# Designing a nanobody against a Brevundimonas endonuclease domain-containing protein

The target is an endonuclease domain-containing protein from Brevundimonas, possibly a single domain of it.

Target sequence: MSLPEVLLWGCLRRGGLQGLKFRRQHAIGSYILDFYCASARLAVEVDGEFHGDADQARHDLVRTHWLSEQGIQVLRIAARDVLDEKTRPDVLDAIVHAAAPSTPPGSPSPTNGGG

Starting nanobody, numbered sequentially along the chain: QVQLVESGGGLVQAGDSLRLACAASGITISRYTVGWFRQAPGKEREYIARISRDDDKPYYADSVKGRYTISRDNAKNTAYLQMNSLKPEDTANYYCAATLFINDLPFDYNAPYWGQGTQVTVSS

Folding the sequences together gives this model.
Amino acid sequence: MSLPEVLLWGCLRRGGLQGLKFRRQHAIGSYILDFYCASARLAVEVDGEFHGDADQARHDLVRTHWLSEQGIQVLRIAARDVLDEKTRPDVLDAIVHAAAPSTPPGSPSPTNGGG
Amino acid sequence: QVQLVESGGGLVQAGDSLRLACAASGITISRYTVGWFRQAPGKEREYIARISRDDDKPYYADSVKGRYTISRDNAKNTAYLQMNSLKPEDTANYYCAATLFINDLPFDYNAPYWGQGTQVTVSS
């Protein structure tokens, strides 16, 4: 486990973030999720890499889309934001916000009924 | 407490320009990816622009490419959307959103913070 993952787990374990129950290294399909909250269908993943690489960005898009089809929201967080004491609380607040039962009004999806 | 407040909307004529601002409080905007969306009455919300955290790489939807420019001023903790050559079909409520999360598919799926919107009306 990387240091930012250890720090984040310290905040998430045993319902430490507003009672949300996270699991580490949750397997689903061909993927392993860093942290997963089943009740919120929310995955949180720590990214230690800069996102300038087009091939990596494309792989992340495919993974996120597949998980969305499974009803799972994926939040990818920069490792530096977990490591920085000034931004770590903002990361935790955003996780709580994303796990809330009600999301912002209106559909964020750009699809025009392509079902 | 995080707040995003949009401003700069209004009634303008076709061909005019407007500059929208998204002022942030409770976060440092330079650490966030900021996106702009618009929603016309009776239509689905449209993702139109993004400025990526860290490298400031912009994205524009085809419908606005070449006419809109996204930017930010970190000293003012504010993101901007410069809209040129406005057309009646640009009439919409415009929203900004911000996220720490590094999700690459339409930014709107994962943004925890949204503004209340600012109305832009373009008359012919």

Nothing here was measured: the structures and all changes in binding are a model's predictions.

## R53D

What happens when Arg53 in the nanobody's CDR2 becomes aspartate? Computed binding goes down. The arginine forms a salt bridge with the target's Asp81, and without it the model cannot place the nanobody reliably. Reversing the charge probably turns that attraction into repulsion, and Arg53 stays.

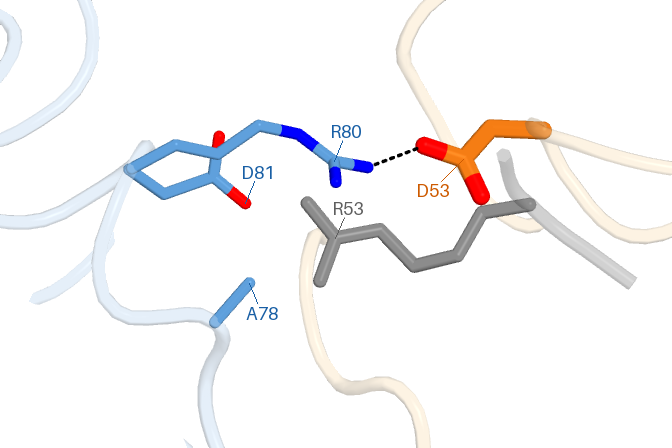
R53D near the target's Ala78, Arg80 and Asp81, with the old side chain gray, the new one orange and target residues blue. Each close-up shows one of several predicted models, with close polar atoms joined by dashes; some don't hold up in repeat predictions, and the text doesn't count them.

## D108S

Does serine in place of Asp108 in CDR3 make a difference? The modelled interaction stays about the same. Neither side chain makes lasting contact with the target, so the charge seems dispensable here. The starting nanobody remains the best design so far.

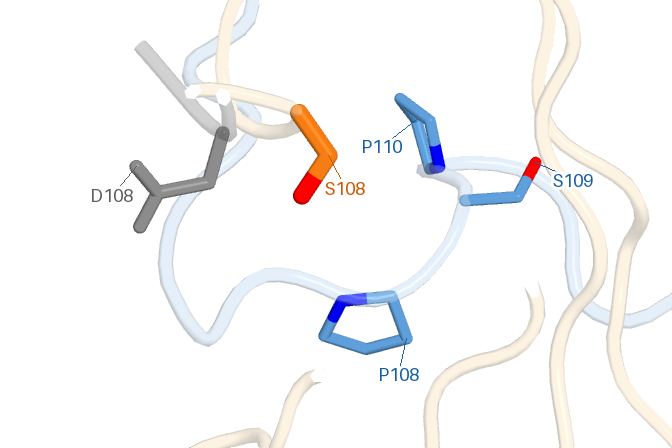
D108S beside the target's Pro108, Ser109 and Pro110.

## R31Q

How does glutamine fare in place of Arg31 in CDR1? It comes out behind in the prediction. The arginine only grazes the target's Asp84, Lys86 and Thr87, yet the glutamine design has no dependable docking position. A positive charge may help near this acidic part of the target, so far as such light contact allows any inference. Arg31 is kept.

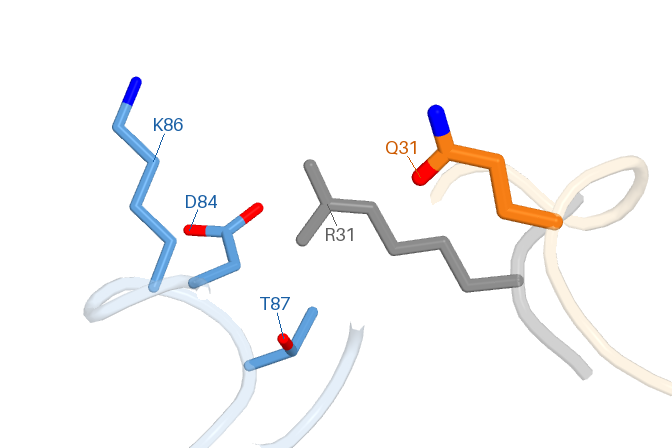
R31Q with the target's Asp84, Lys86 and Thr87.

## D55M

What about methionine for Asp55 in CDR2? This substitution is expected to reduce affinity and is dropped. The aspartate has no stable contact with the target, but the placement becomes uncertain once it is replaced. The contacts do not explain why.

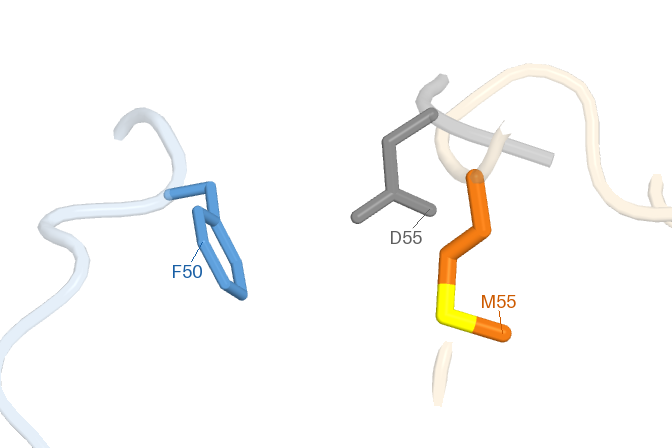
D55M near the target's Phe50.

## D108N

What if Asp108 in CDR3 becomes asparagine? Computed binding goes up, and this becomes the best design so far. The nanobody shifts on the target, although neither residue touches it consistently. Serine also removed the charge and brought no gain, so neutrality alone is not the explanation. The amide might influence the loop's shape, but the contacts leave the cause open.

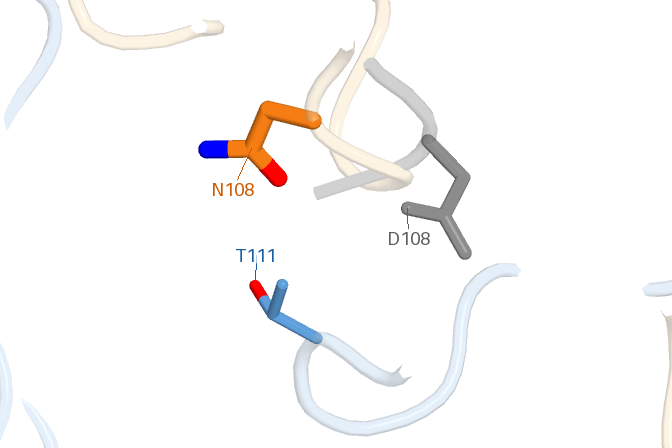
D108N near the target's Thr111, with the old nanobody laid onto the new pose.

## N110L

With Asn108 in place, how does leucine do at CDR3 position 110? The modelled interaction gets weaker. The nanobody's Asn110 merely brushes the target's Gln73 and Pro108, and leucine leaves the model unsure of the complex. Such faint contacts offer little explanation, and the asparagine stays.

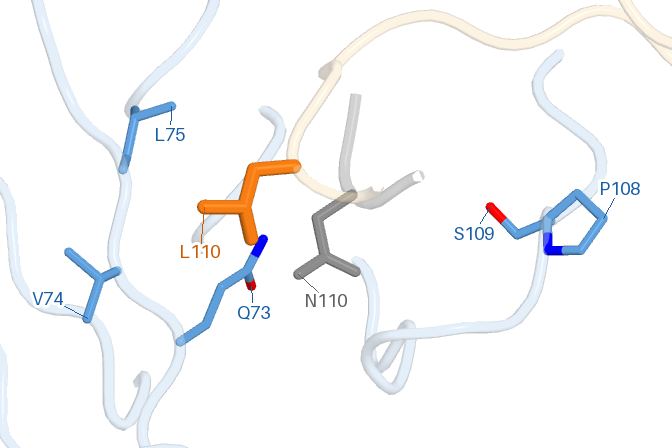
N110L among the target's Gln73, Val74, Leu75, Pro108 and Ser109.

## L100Q and N110S

What follows when CDR3 takes both glutamine for Leu100 and serine for Asn110? Computed binding goes down sharply, and no reliable arrangement emerges. Leu100 rests against Asp90 and Val91 on a target helix, while Asn110 has only its light touch on the target's Gln73 and Pro108. A polar amide could be a poor partner for valine, but this pair cannot tell us which substitution does the harm. Neither is kept.

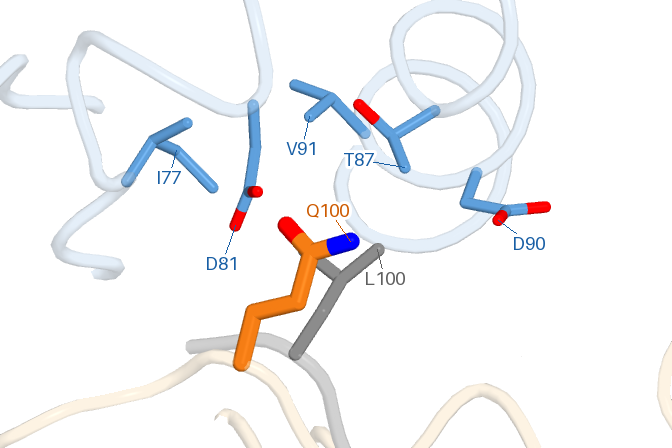
L100Q with the target's Ile77, Asp81, Thr87, Asp90 and Val91.

## P58T and P112A

What if two prolines are replaced, Pro58 in CDR2 by threonine and Pro112 in CDR3 by alanine? The design comes out far ahead in the prediction, and both substitutions are carried forward. Position 58 makes no regular contact before or after. Pro112 lay against the target's Ala94, whereas Ala112 makes a backbone hydrogen bond to the target's His97, and the nanobody's Leu100 now reaches Ala94. The loop seems to sit better along the helix, though this design alone cannot divide the credit.

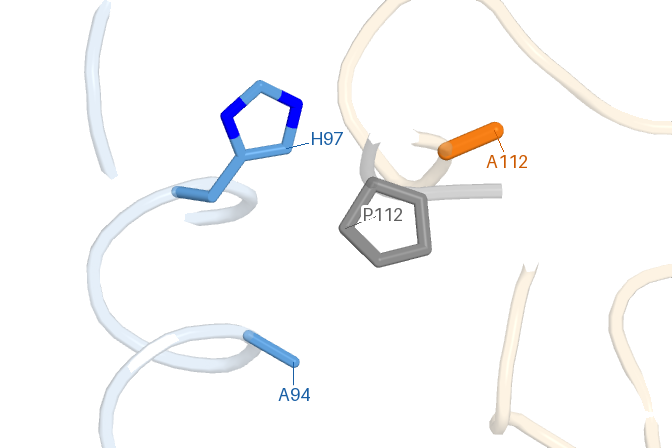
P112A beside the target's Ala94 and His97.

## A112P

What happens if proline returns to position 112 while Thr58 remains? The modelled interaction gets much weaker. Ala112 had its backbone hydrogen bond to the target's His97, and with proline the docking becomes uncertain. This isolates alanine as important to the previous gain, while leaving open whether Thr58 helps. The starting proline also managed a backbone bond to His97, so alanine's advantage may lie in its smaller size or freer backbone. Ala112 stays.

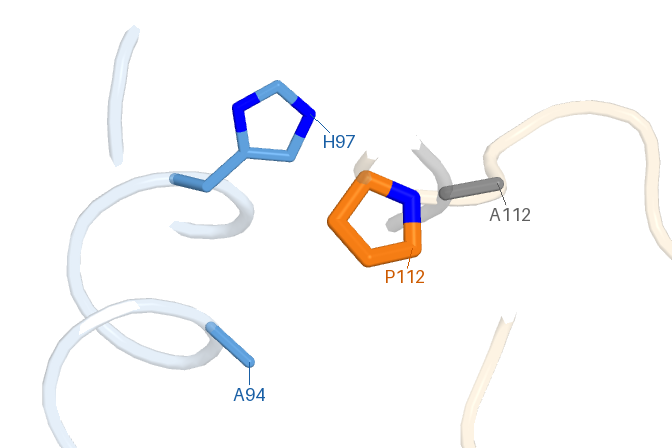
A112P near the target's Ala94 and His97, with the variant laid onto the earlier design's pose.

## N103F

How does phenylalanine compare with Asn103 in CDR3? Computed binding hardly changes, so the asparagine is retained. It hydrogen-bonds to the backbone of the target's Val74 and Arg76 and lies against Leu75 and Arg76, all on one strand. Phenylalanine holds no lasting contact, and the nanobody's Leu100 loses the target's Ala94. New salt bridges may compensate, joining the nanobody's Arg31 to the target's Asp90 and its Asp104 to the target's Arg76.

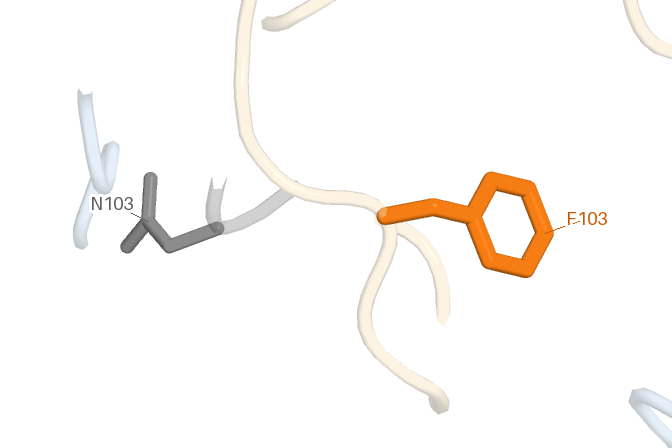
N103F with the old nanobody laid onto the new pose and no target residue close enough to draw.

## R53L

What does leucine do in place of Arg53 in CDR2? It is expected to reduce affinity greatly. Arginine pairs with the target's Asp81, despite sitting near the like charge of the target's Arg80. With leucine the nanobody docks differently, and position 53 just skims the target's Leu61 and Thr64. Since both an acidic and a neutral replacement lose ground, the salt bridge probably helps orient the nanobody. Arg53 remains.

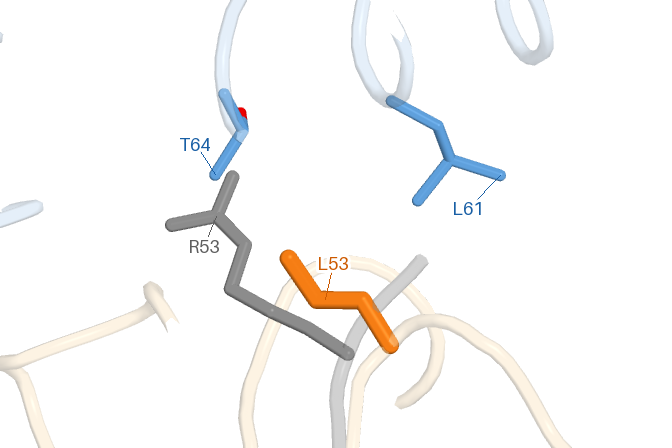
R53L near the target's Leu61 and Thr64, with the old nanobody laid onto the new pose.

## N103H and Y113N

What comes of pairing histidine for Asn103 with asparagine for Tyr113, both in CDR3? The design falls far behind in the prediction and is set aside. Asn103 bonded to the target's strand and Tyr113 leaned on the target's His97, but neither replacement keeps a consistent contact. The nanobody shifts, and its Leu100 leaves the target's Ala94. Because position 103 tolerated phenylalanine, suspicion falls on losing the tyrosine, though the pair does not prove it.

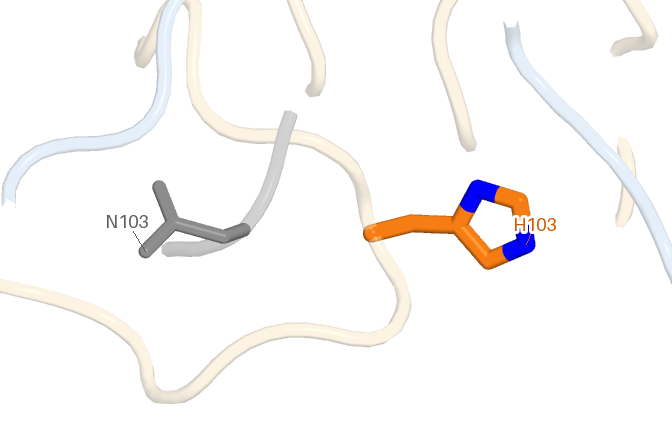
N103H with the old nanobody laid onto the new pose and no target residue within drawing range.

## Y113S

What is the effect of changing only Tyr113 in CDR3, this time to serine? Computed binding goes down steeply. Serine loses the contact with the target's His97, the nanobody moves, and its Leu100 again parts from the target's Ala94. The broad tyrosine ring appears to brace the loop against the helix in a way that a small hydroxyl side chain cannot. Tyr113 is kept.

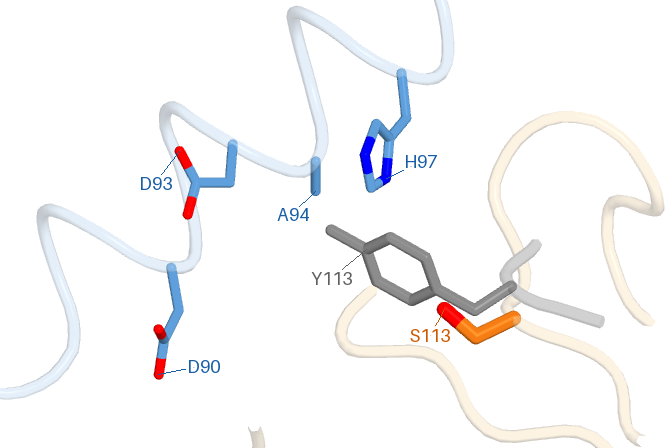
Y113S facing the target's Asp90, Asp93, Ala94 and His97.

## Y113D

And how does aspartate fare at the same position? The modelled interaction gets far weaker, so tyrosine stays. Aspartate scarcely reaches the target's His97, and the contact between the nanobody's Leu100 and the target's Ala94 disappears. The target's nearby Asp90 and Asp93 may repel it, but neutral serine also suffered, which makes the missing ring the simpler explanation.

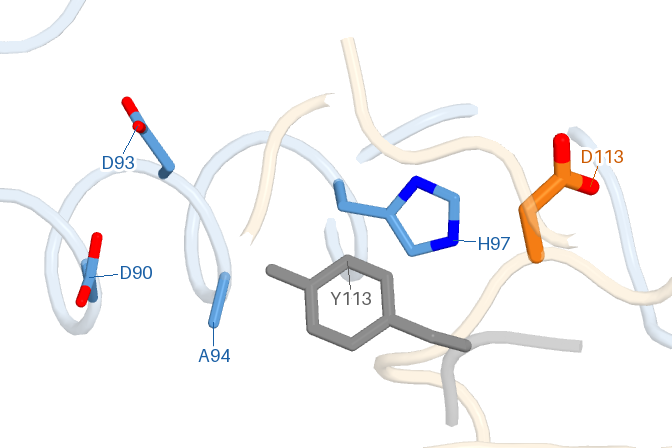
Y113D alongside the target's Asp90, Asp93, Ala94 and His97.

## F101Y

What does adding a hydroxyl do to Phe101 in CDR3? The substitution is expected to reduce affinity substantially and is discarded. Phenylalanine nestles among the target's Leu75, Ile77 and Ala94, between strand and helix, whereas tyrosine lies against the target's Arg76 instead. Its neighbors suffer too: Leu100 loses the target's Ala94, and Ile102 loses both its contact with the target's Asp47 and its backbone bond to Arg76. This nonpolar hollow probably has neither room nor a partner for a hydroxyl.

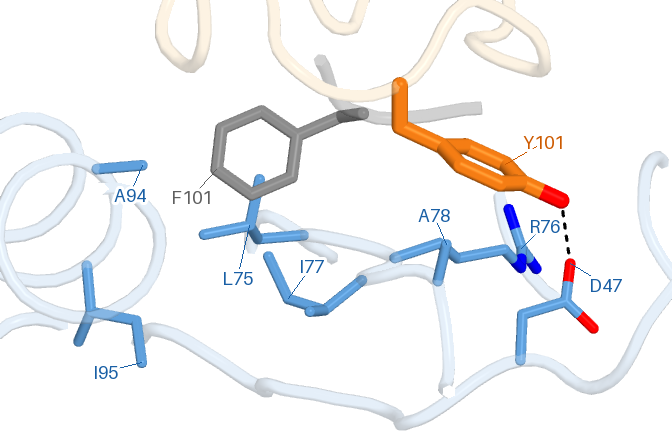
F101Y surrounded by target residues including Leu75, Arg76, Ile77 and Ala94.

## L100G

What if Leu100 in CDR3 is reduced to glycine? Computed binding goes down by a wide margin. Leucine covers Asp90, Val91 and Ala94 on the target's helix, and without it the model finds no convincing placement. Glycine removes that packing surface and may also loosen the loop. The earlier glutamine design is consistent with a need for nonpolar bulk here, and Leu100 stays.

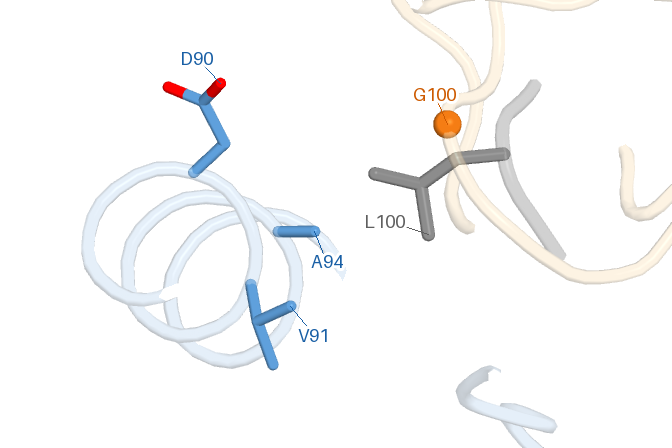
L100G opposite the target's Asp90, Val91 and Ala94.

## D54W

How does tryptophan do in place of Asp54 in CDR2? The modelled interaction gets stronger, making this the best design so far. Aspartate formed a salt bridge with the target's Arg80, while tryptophan spreads across the target's Phe50, Gly52, Ala78 and Arg80. Burying this surface under a large ring plausibly outweighs an exposed charge pair.

Other contacts adjust as well. The nanobody's Ile102 reaches the target's Phe50, its Arg31 trades contact with the target's Thr87 for a salt bridge to Asp90, and its Arg53 no longer crowds the target's Arg80.

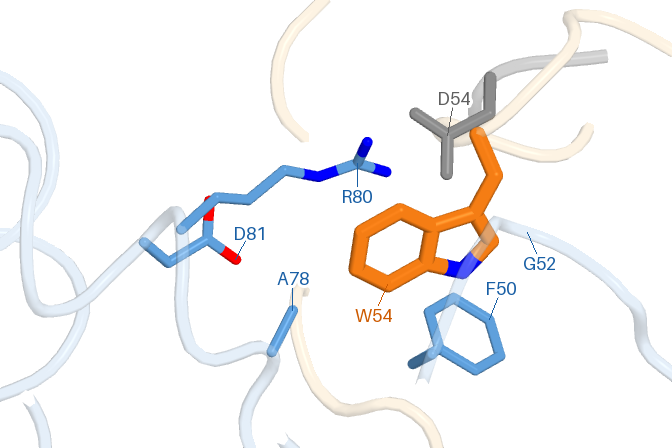
D54W with the target's Phe50, Gly52, Ala78, Arg80 and Asp81.

## N103D

With Trp54 in place, what happens when Asn103 in CDR3 becomes aspartate? The design comes out about level in the prediction, and asparagine stays. Hydrogen bonds to the backbone of the target's Val74 and Arg76 give way to a salt bridge with Arg76. The nanobody's Arg45 and Tyr113 also gain hydrogen bonds to the backbone of the target's Pro105 and Ala94, respectively. The gains and losses seem to balance.

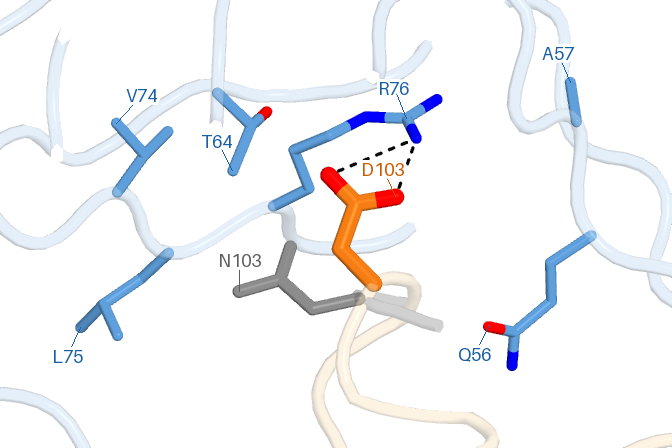
N103D near target residues including Val74, Leu75 and Arg76.

## I102F and N103D

What if that aspartate is combined with phenylalanine for the neighboring Ile102? Computed binding goes down, and neither substitution is adopted. Like isoleucine, phenylalanine touches the target's Asp47, Phe50, Arg76, Ile77 and Ala78 and keeps the backbone bond to Arg76. However, the nanobody shifts, its Asp103 only grazes the target's Ala57 and Arg76, and its Leu100 loses the target's Ala94. N103D alone changed little, so the larger ring is the likely cause, at least in this combination.

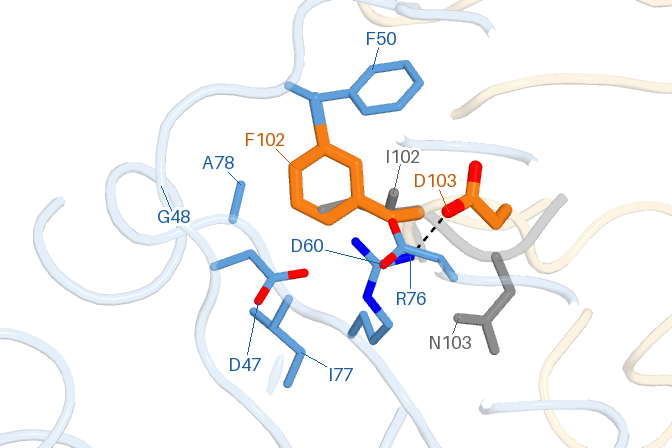
I102F and N103D with target residues including Asp47, Phe50, Arg76, Ile77 and Ala78.

## What the predictions favor

The best design overall carries D54W, P58T, D108N and P112A. It comes out far ahead of the starting nanobody in the prediction, with a confidently modelled interface.

Final sequence: QVQLVESGGGLVQAGDSLRLACAASGITISRYTVGWFRQAPGKEREYIARISRWDDKTYYADSVKGRYTISRDNAKNTAYLQMNSLKPEDTANYYCAATLFINDLPFNYNAAYWGQGTQVTVSS

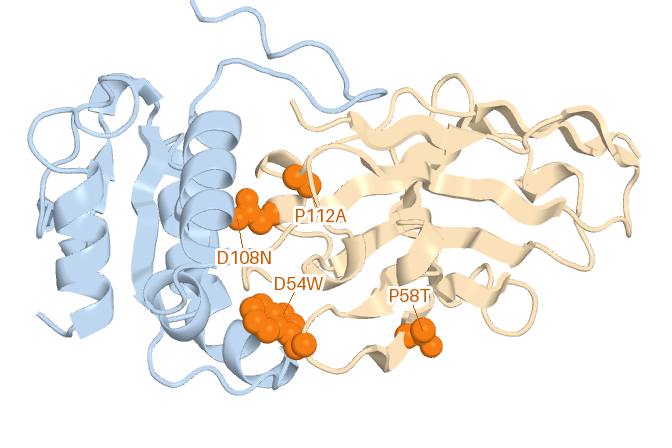
The final complex, with the target pale blue, the nanobody pale orange and the side chains that differ from the start as orange spheres.

The predictions favor a nonpolar CDR3 core spanning the target's strand and helix. That means leucine at 100 against the target's Val91 and Ala94, phenylalanine at 101 against Leu75, Ile77 and Ala94, and isoleucine at 102 with its backbone bonded to the target's Arg76. Further along the loop, alanine at 112 and tyrosine at 113 hold the target's His97.

Around this core, the predictions favor tryptophan at 54 over the target's Phe50 and Ala78, and arginines at 53 and 31 opposite the target's Asp81 and Asp90. Position 103 is more forgiving, accepting phenylalanine or aspartate with little change. Asparagine is preferred at 108, and Asp55 and Asn110 are worth keeping, though contacts do not show why. The value of Thr58 is unresolved.

The changes to avoid are removing either arginine, stripping the side chain from 100, adding a hydroxyl at 101, restoring proline at 112, putting a small polar residue at 113 and, probably, enlarging 102.